# Minibinder substitutions against a secreted Nocardia protein

Target, a secreted protein from Nocardia (possibly one domain of it): MASLRRATIGAAAAAFLATGIMTAGAGSARAAEKSCGFEFTWTRPTVLPPQVLARGVAQCTVPPEEHIAVLKLEFRPAGGARWEVAAATPPNHTIPAREARYEVSGPCYAGSWRAVVEIWGSMQGHPFTFSDRSRSVDIPPSKCASRG

Starting binder: EVVRRYRIRLSDDVVVRIVRRRSGSFFQSFEVKDKKDRVRIEYDGGDGDDRFVLRVFLNGRQRVKLFLR

In silico complex, binder last:
Amino acid sequence: MASLRRATIGAAAAAFLATGIMTAGAGSARAAEKSCGFEFTWTRPTVLPPQVLARGVAQCTVPPEEHIAVLKLEFRPAGGARWEVAAATPPNHTIPAREARYEVSGPCYAGSWRAVVEIWGSMQGHPFTFSDRSRSVDIPPSKCASRG
Amino acid sequence: EVVRRYRIRLSDDVVVRIVRRRSGSFFQSFEVKDKKDRVRIEYDGGDGDDRFVLRVFLNGRQRVKLFLR
């Protein structure tokens, strides 16, 4: 409130009200932006019989204090209603100094497949979590056997 | 490829910036005035949908939940 007094702002109608000039120096700088992101390498899991594969890349503008990722392949059999974890990496503690890459593979079965990433960590002393899912791919029985 | 950018001011203390790409990535940044405050941000990008969920917790309590497009 008190700091919101418009005391100096008006100097200058003309004098550059915009004398943003005057505001230019003081305290206008904010803390540097820090961010992380994740992208799946492929929008859907890649089918390379006898395997299904997913890959992803995490990128950060500066290294976070903590960054732990699990990349999974999830599978839903034909006629099934539920996704189940078919393969997962162990928790990967590699800090993206700029970049960290992940890969997971599993045995190919006919049905629906998607990739799931889960990431948690800390940036600027503050914890975060992140999860995302790729689009799915349907694998026909002509490409890979059904799982009983 | 960047599909959309969001800048979300939740309060004077917390601004979150999100970048969506076709493959579902995001950037997260924030500023916290009182360094003793503990902020946690949860992002769930959903199932390739352009809707997603953002939650912000301040000192262990959920203060904000937003559905974004």

Every structure and outcome here came from computation, with no experimental measurement of binding.

## Trial 1: V32I

V32I, in the binder's third strand, ranked far below the starting design. Valine had rested against target H126, while the isoleucine variant could not be placed reliably. The site may have had little room for an extra carbon.

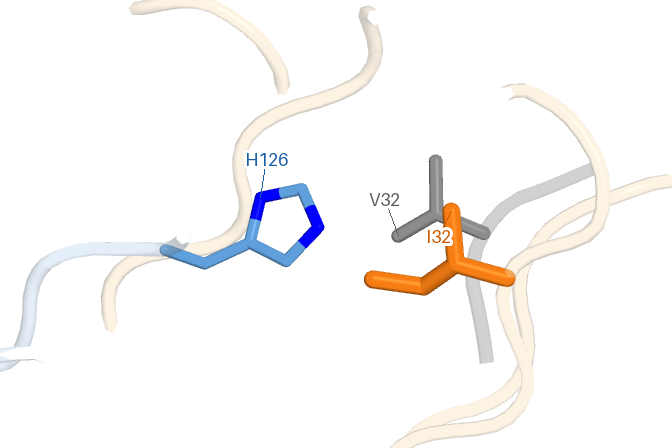
V32I beside target H126, with the old side chain gray, the new one orange and target residues blue. The close-ups each come from a single predicted structure, whose polar contacts are dashed; only those that persist from model to model count as bonds in the text.

## Trial 2: E42P

The calculation strongly disfavored E42P, in the fourth strand. Glutamate had only grazed target T129, yet the variant had no dependable binding mode. Proline lacks an amide hydrogen and probably distorted a strand that paired with the target's backbone.

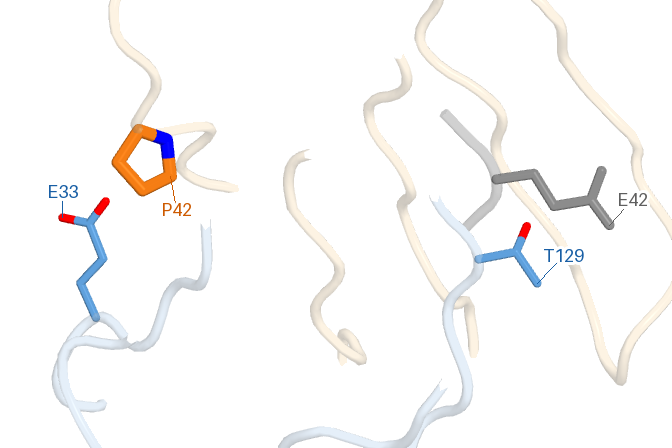
E42P with target E33 and T129.

## Trial 3: I41Y

I41Y, also in the fourth strand, ranked lower. Isoleucine had made backbone hydrogen bonds with target P127 and T129, but with tyrosine the binder's placement became uncertain. The large ring may have crowded the paired strands.

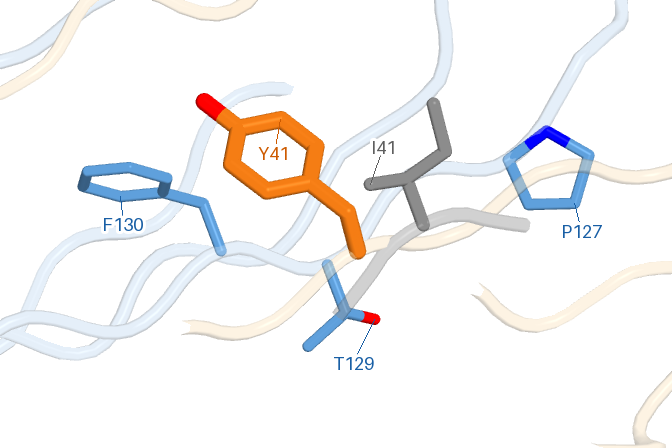
I41Y with target P127, T129 and F130.

## Trial 4: V32G and I41L

Together, V32G and I41L were disfavored. No convincing complex remained to preserve the contact from binder position 32 to target H126, or the bonds from position 41 to target P127 and T129. Glycine removed a hydrophobic side chain, but this trial could not separate the two substitutions.

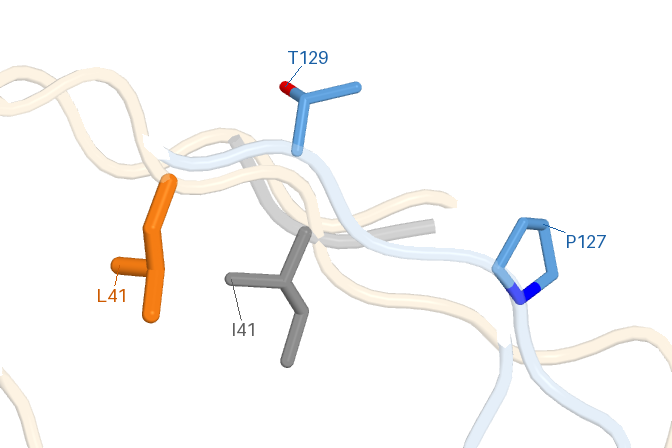
I41L with target P127 and T129.

## Trial 5: D44W

D44W, in the fourth strand, ranked below the parent, still the starting design. Aspartate had formed a salt bridge with target R133, and the variant found no reliable position. Lost charge, added bulk or both could have been responsible.

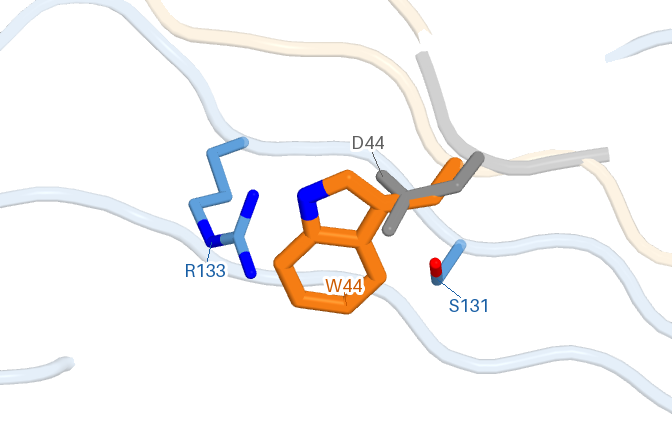
D44W with target S131 and R133.

## Trial 6: F30H

With F30H in the third strand, the design ranked much lower. Phenylalanine had lain against target H126, whereas histidine left the complex poorly defined. A smaller, more polar ring apparently made an inadequate replacement.

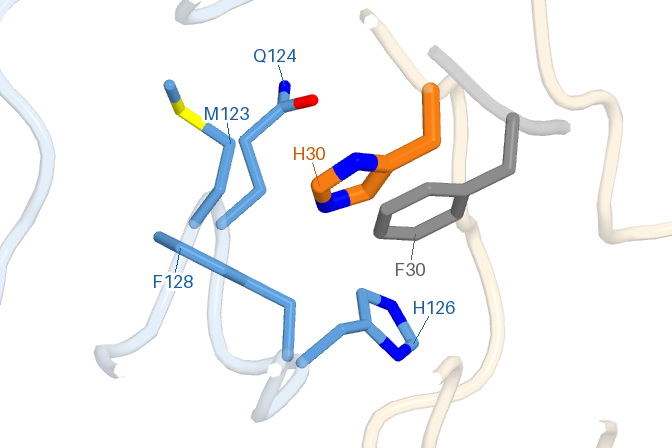
F30H with target M123, Q124, H126 and F128.

## Trial 7: R9Q and I41L

R9Q and I41L ranked higher together, and this design became the parent. Position 9, in the first strand, had no stable target contact before or after, and L41 kept the backbone bonds to target P127 and T129.

The binder shifted, bringing its F27 against target G37, its F30 against target M123 and its D44 into a hydrogen bond with target S131. Binder R21 lost its salt bridge to target E39. Neither substitution could be credited alone.

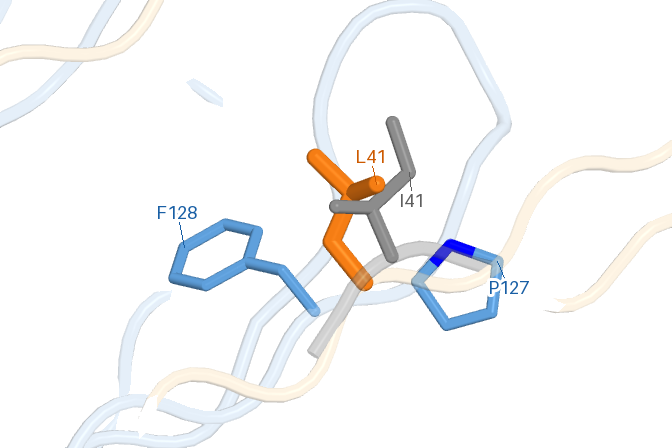
I41L with target P127 and F128.

## Trial 8: V32L

V32L was heavily disfavored. Valine's contact with target H126 gave way to an uncertain arrangement of the chains. As with isoleucine, the result suggested that hydrophobicity was insufficient without the appropriate size and shape.

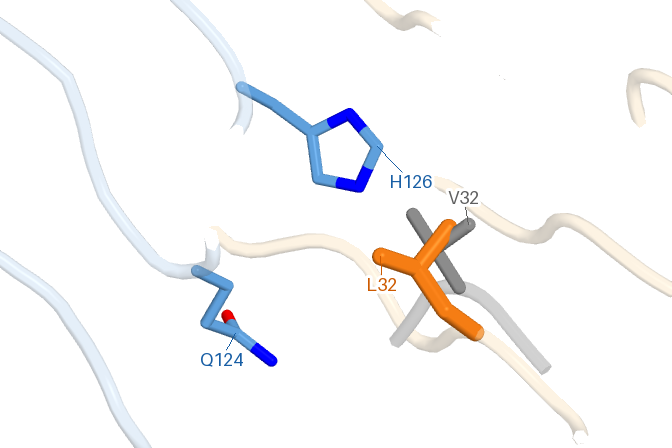
V32L with target Q124 and H126.

## Trial 9: F27L

F27L, in the third strand, ranked far lower. Phenylalanine had covered target C36, G37 and Q59, but leucine only brushed target S35, C36 and G37.

The binder moved, and its F30 and F52 lost contact with target M123 and F130, respectively. Those losses seemingly outweighed new contacts from binder Q28 to target F128 and from binder D49 to target R135.

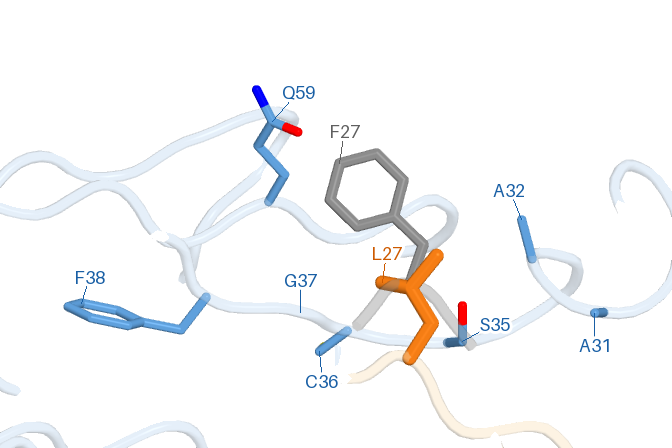
F27L with nearby target residues, including S35, C36, G37 and Q59.

## Trial 10: Q28F

The calculation favored Q28F, in the third strand, and it was carried forward. Phenylalanine kept glutamine's backbone bond to target C36 and added side-chain contact with target C36, M123 and F128. This nonpolar cluster plausibly suited a ring better than a polar amide.

As the binder shifted, its F26 gained a backbone bond to target F38, while its F52 left target F130 and D132.

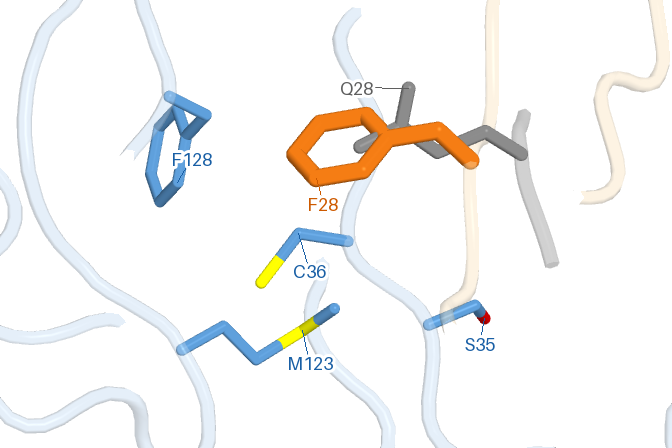
Q28F with target S35, C36, M123 and F128.

## Trial 11: G45F

G45F, in the loop after the fourth strand, ranked far beneath the parent. Glycine had hydrogen-bonded to the backbone of target S131, and the variant could not be positioned with confidence. That close approach may have required glycine's small size or flexibility.

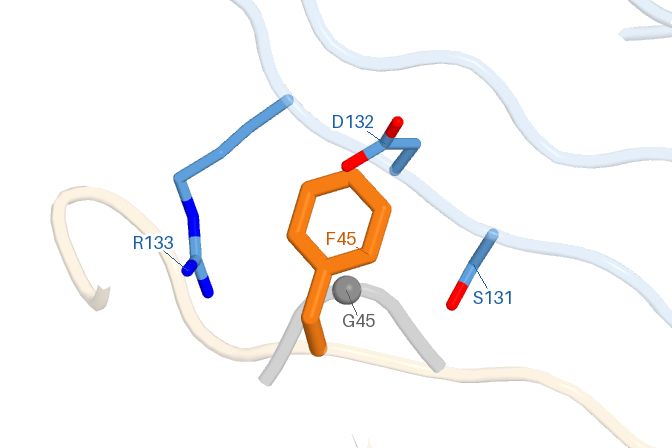
G45F with target S131, D132 and R133.

## Trial 12: F30M

F30M was strongly disfavored. Although the binder moved, methionine still met target M123 and H126, so the contacts did not explain the drop. Taken with F30H, it suggested a preference for a flat, nonpolar ring.

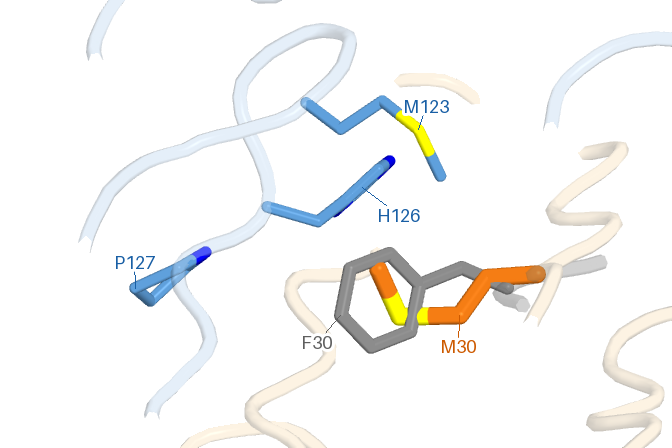
F30M with target M123, H126 and P127.

## Trial 13: S23M

S23M, in the loop before the third strand, ranked higher and gave the next parent. Serine's hydrogen bond to target E39 was exchanged for methionine contacts with target R133, S134 and R135. The long side chain may have suited the arginines' hydrocarbon stems.

In the shifted complex, binder R22 formed a salt bridge with target E39, and the backbone of binder G24 bonded to target F40 and D132.

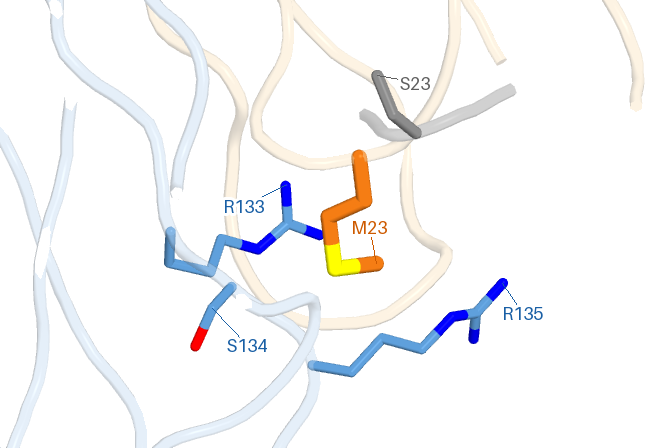
S23M with target R133, S134 and R135.

## Trial 14: K36R

K36R, in the loop between the third and fourth strands, left the ranking essentially unchanged and was not kept. The binder moved, but neither positively charged side chain made lasting contact with the target.

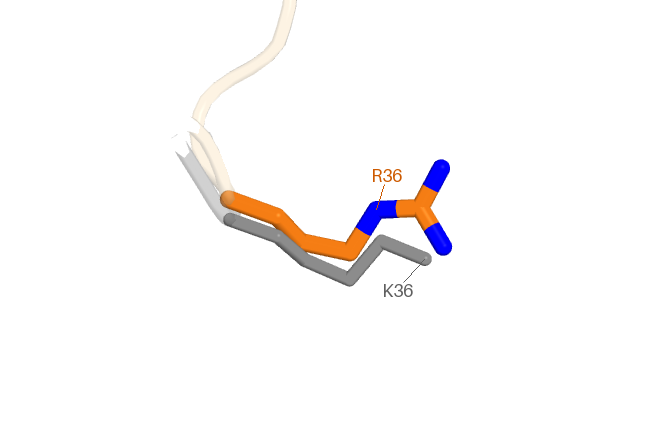
K36R, with no target residue close enough to be drawn.

## Trial 15: Q9R and F27T

The combination of Q9R and F27T was favored and became the parent. Glutamine had skimmed target T8, and the restored arginine had no persistent partner. Threonine lightly touched target C36 and G37, where phenylalanine had rested on G37.

The binder resettled. Its R20 gained a salt bridge to target D132, its G24 a backbone bond to target R133 and its F26 contact with target F38, while its M23 left target S134. Threonine's strand-forming tendency might have helped, but its effect was not isolated, and the parent differed from the one used for F27L.

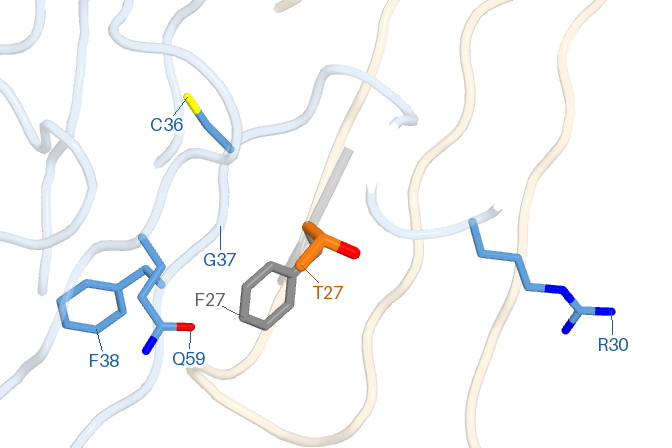
F27T with nearby target residues, including C36, G37, F38 and Q59.

## Trial 16: G24A and G46L

Two loop substitutions, G24A and G46L, together ranked lower. G24 had bonded to target F40, D132 and R133, whereas alanine merely grazed target F38 and E39. G46's bond to target R133 gave way to faint leucine contact with target D132 and R133.

Binder R20 and R22 lost their salt bridges, and binder M23 moved from target R135 to T43. Either new side chain could have obstructed the close backbone approach.

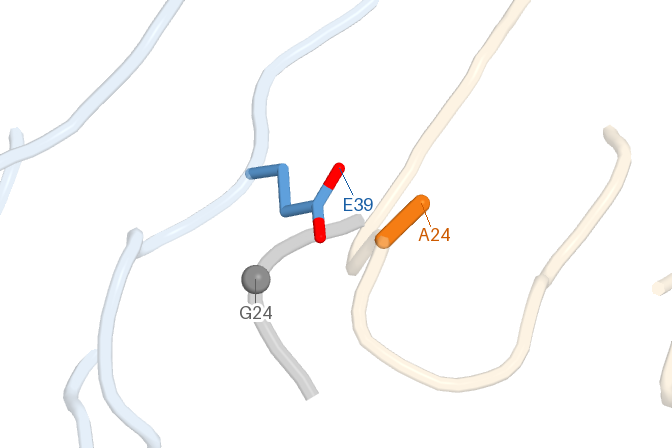
G24A with target E39.

## Trial 17: F26I and R38Q

The calculation disfavored F26I, in the third strand, paired with R38Q, in the following loop. Isoleucine kept the backbone bond to target F38 and contact with target F130, but lost the ring's packing against target F38 and D132. Glutamine retained arginine's contact with target P127 and added a hydrogen bond to the backbone of target G125.

Binder T27 settled against target C36, but the R20 and R22 salt bridges disappeared, as did binder M23's contact with target R135. Losing the ring was a plausible but unisolated cause.

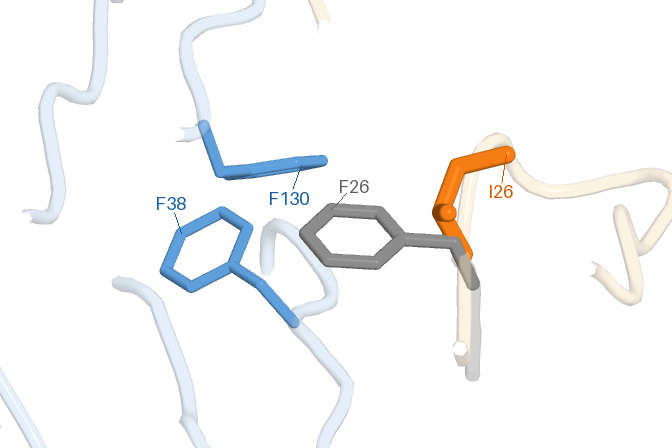
F26I with target F38 and F130.

## Trial 18: R9Q and V32G

R9Q with V32G ranked much lower. Binder R9 had no regular partner, while V32 had leaned on target H126, and the variant yielded no trustworthy complex. Glycine was the likelier cause, since earlier parents had accommodated Q9, though it was never tried alone.

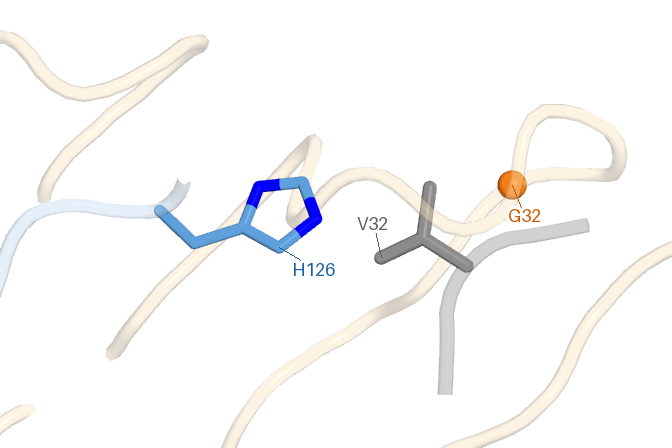
V32G with target H126.

## What the predictions favor

The best design came from trial 15 and ranked far above the start, with a confidently predicted interface. It carried S23M, F27T, Q28F and I41L.

Final binder: EVVRRYRIRLSDDVVVRIVRRRMGSFTFSFEVKDKKDRVRLEYDGGDGDDRFVLRVFLNGRQRVKLFLR

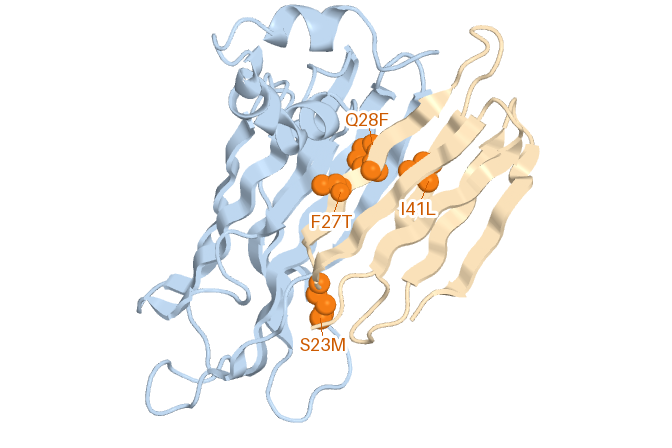
The final complex, with the target pale blue, the binder pale orange and side chains that differ from the start as orange spheres.

The predictions favor a binder that pairs with two target strands. Binder G24, F26 and F28 made backbone bonds along target C36 to F40, while binder L41, Y43 and G45 did so along target P127 to S131.

Between these strands, the modelled interface favors phenylalanine at binder position 28, against target C36, M123, F128 and F130, and at position 30, against target M123 and H126. Phenylalanine at 26 and compact valine at 32 also appear worth keeping. Leucine at 41 and threonine at 27 suited the best design, though each arrived with another substitution.

Around the edges, the predictions favor methionine at binder position 23, beside target R133 and R135. Complementary charges accompanied it, with binder R20 and R22 meeting target D132 and E39, and binder E1 and D47 meeting target R135 and R114.

The calculations argue against proline within the fourth strand, bulky rings at binder positions 41, 44 and 45, leucine in place of F27, and resizing V32. They also support keeping binder G24 and G46 as glycines, although those two were only changed together.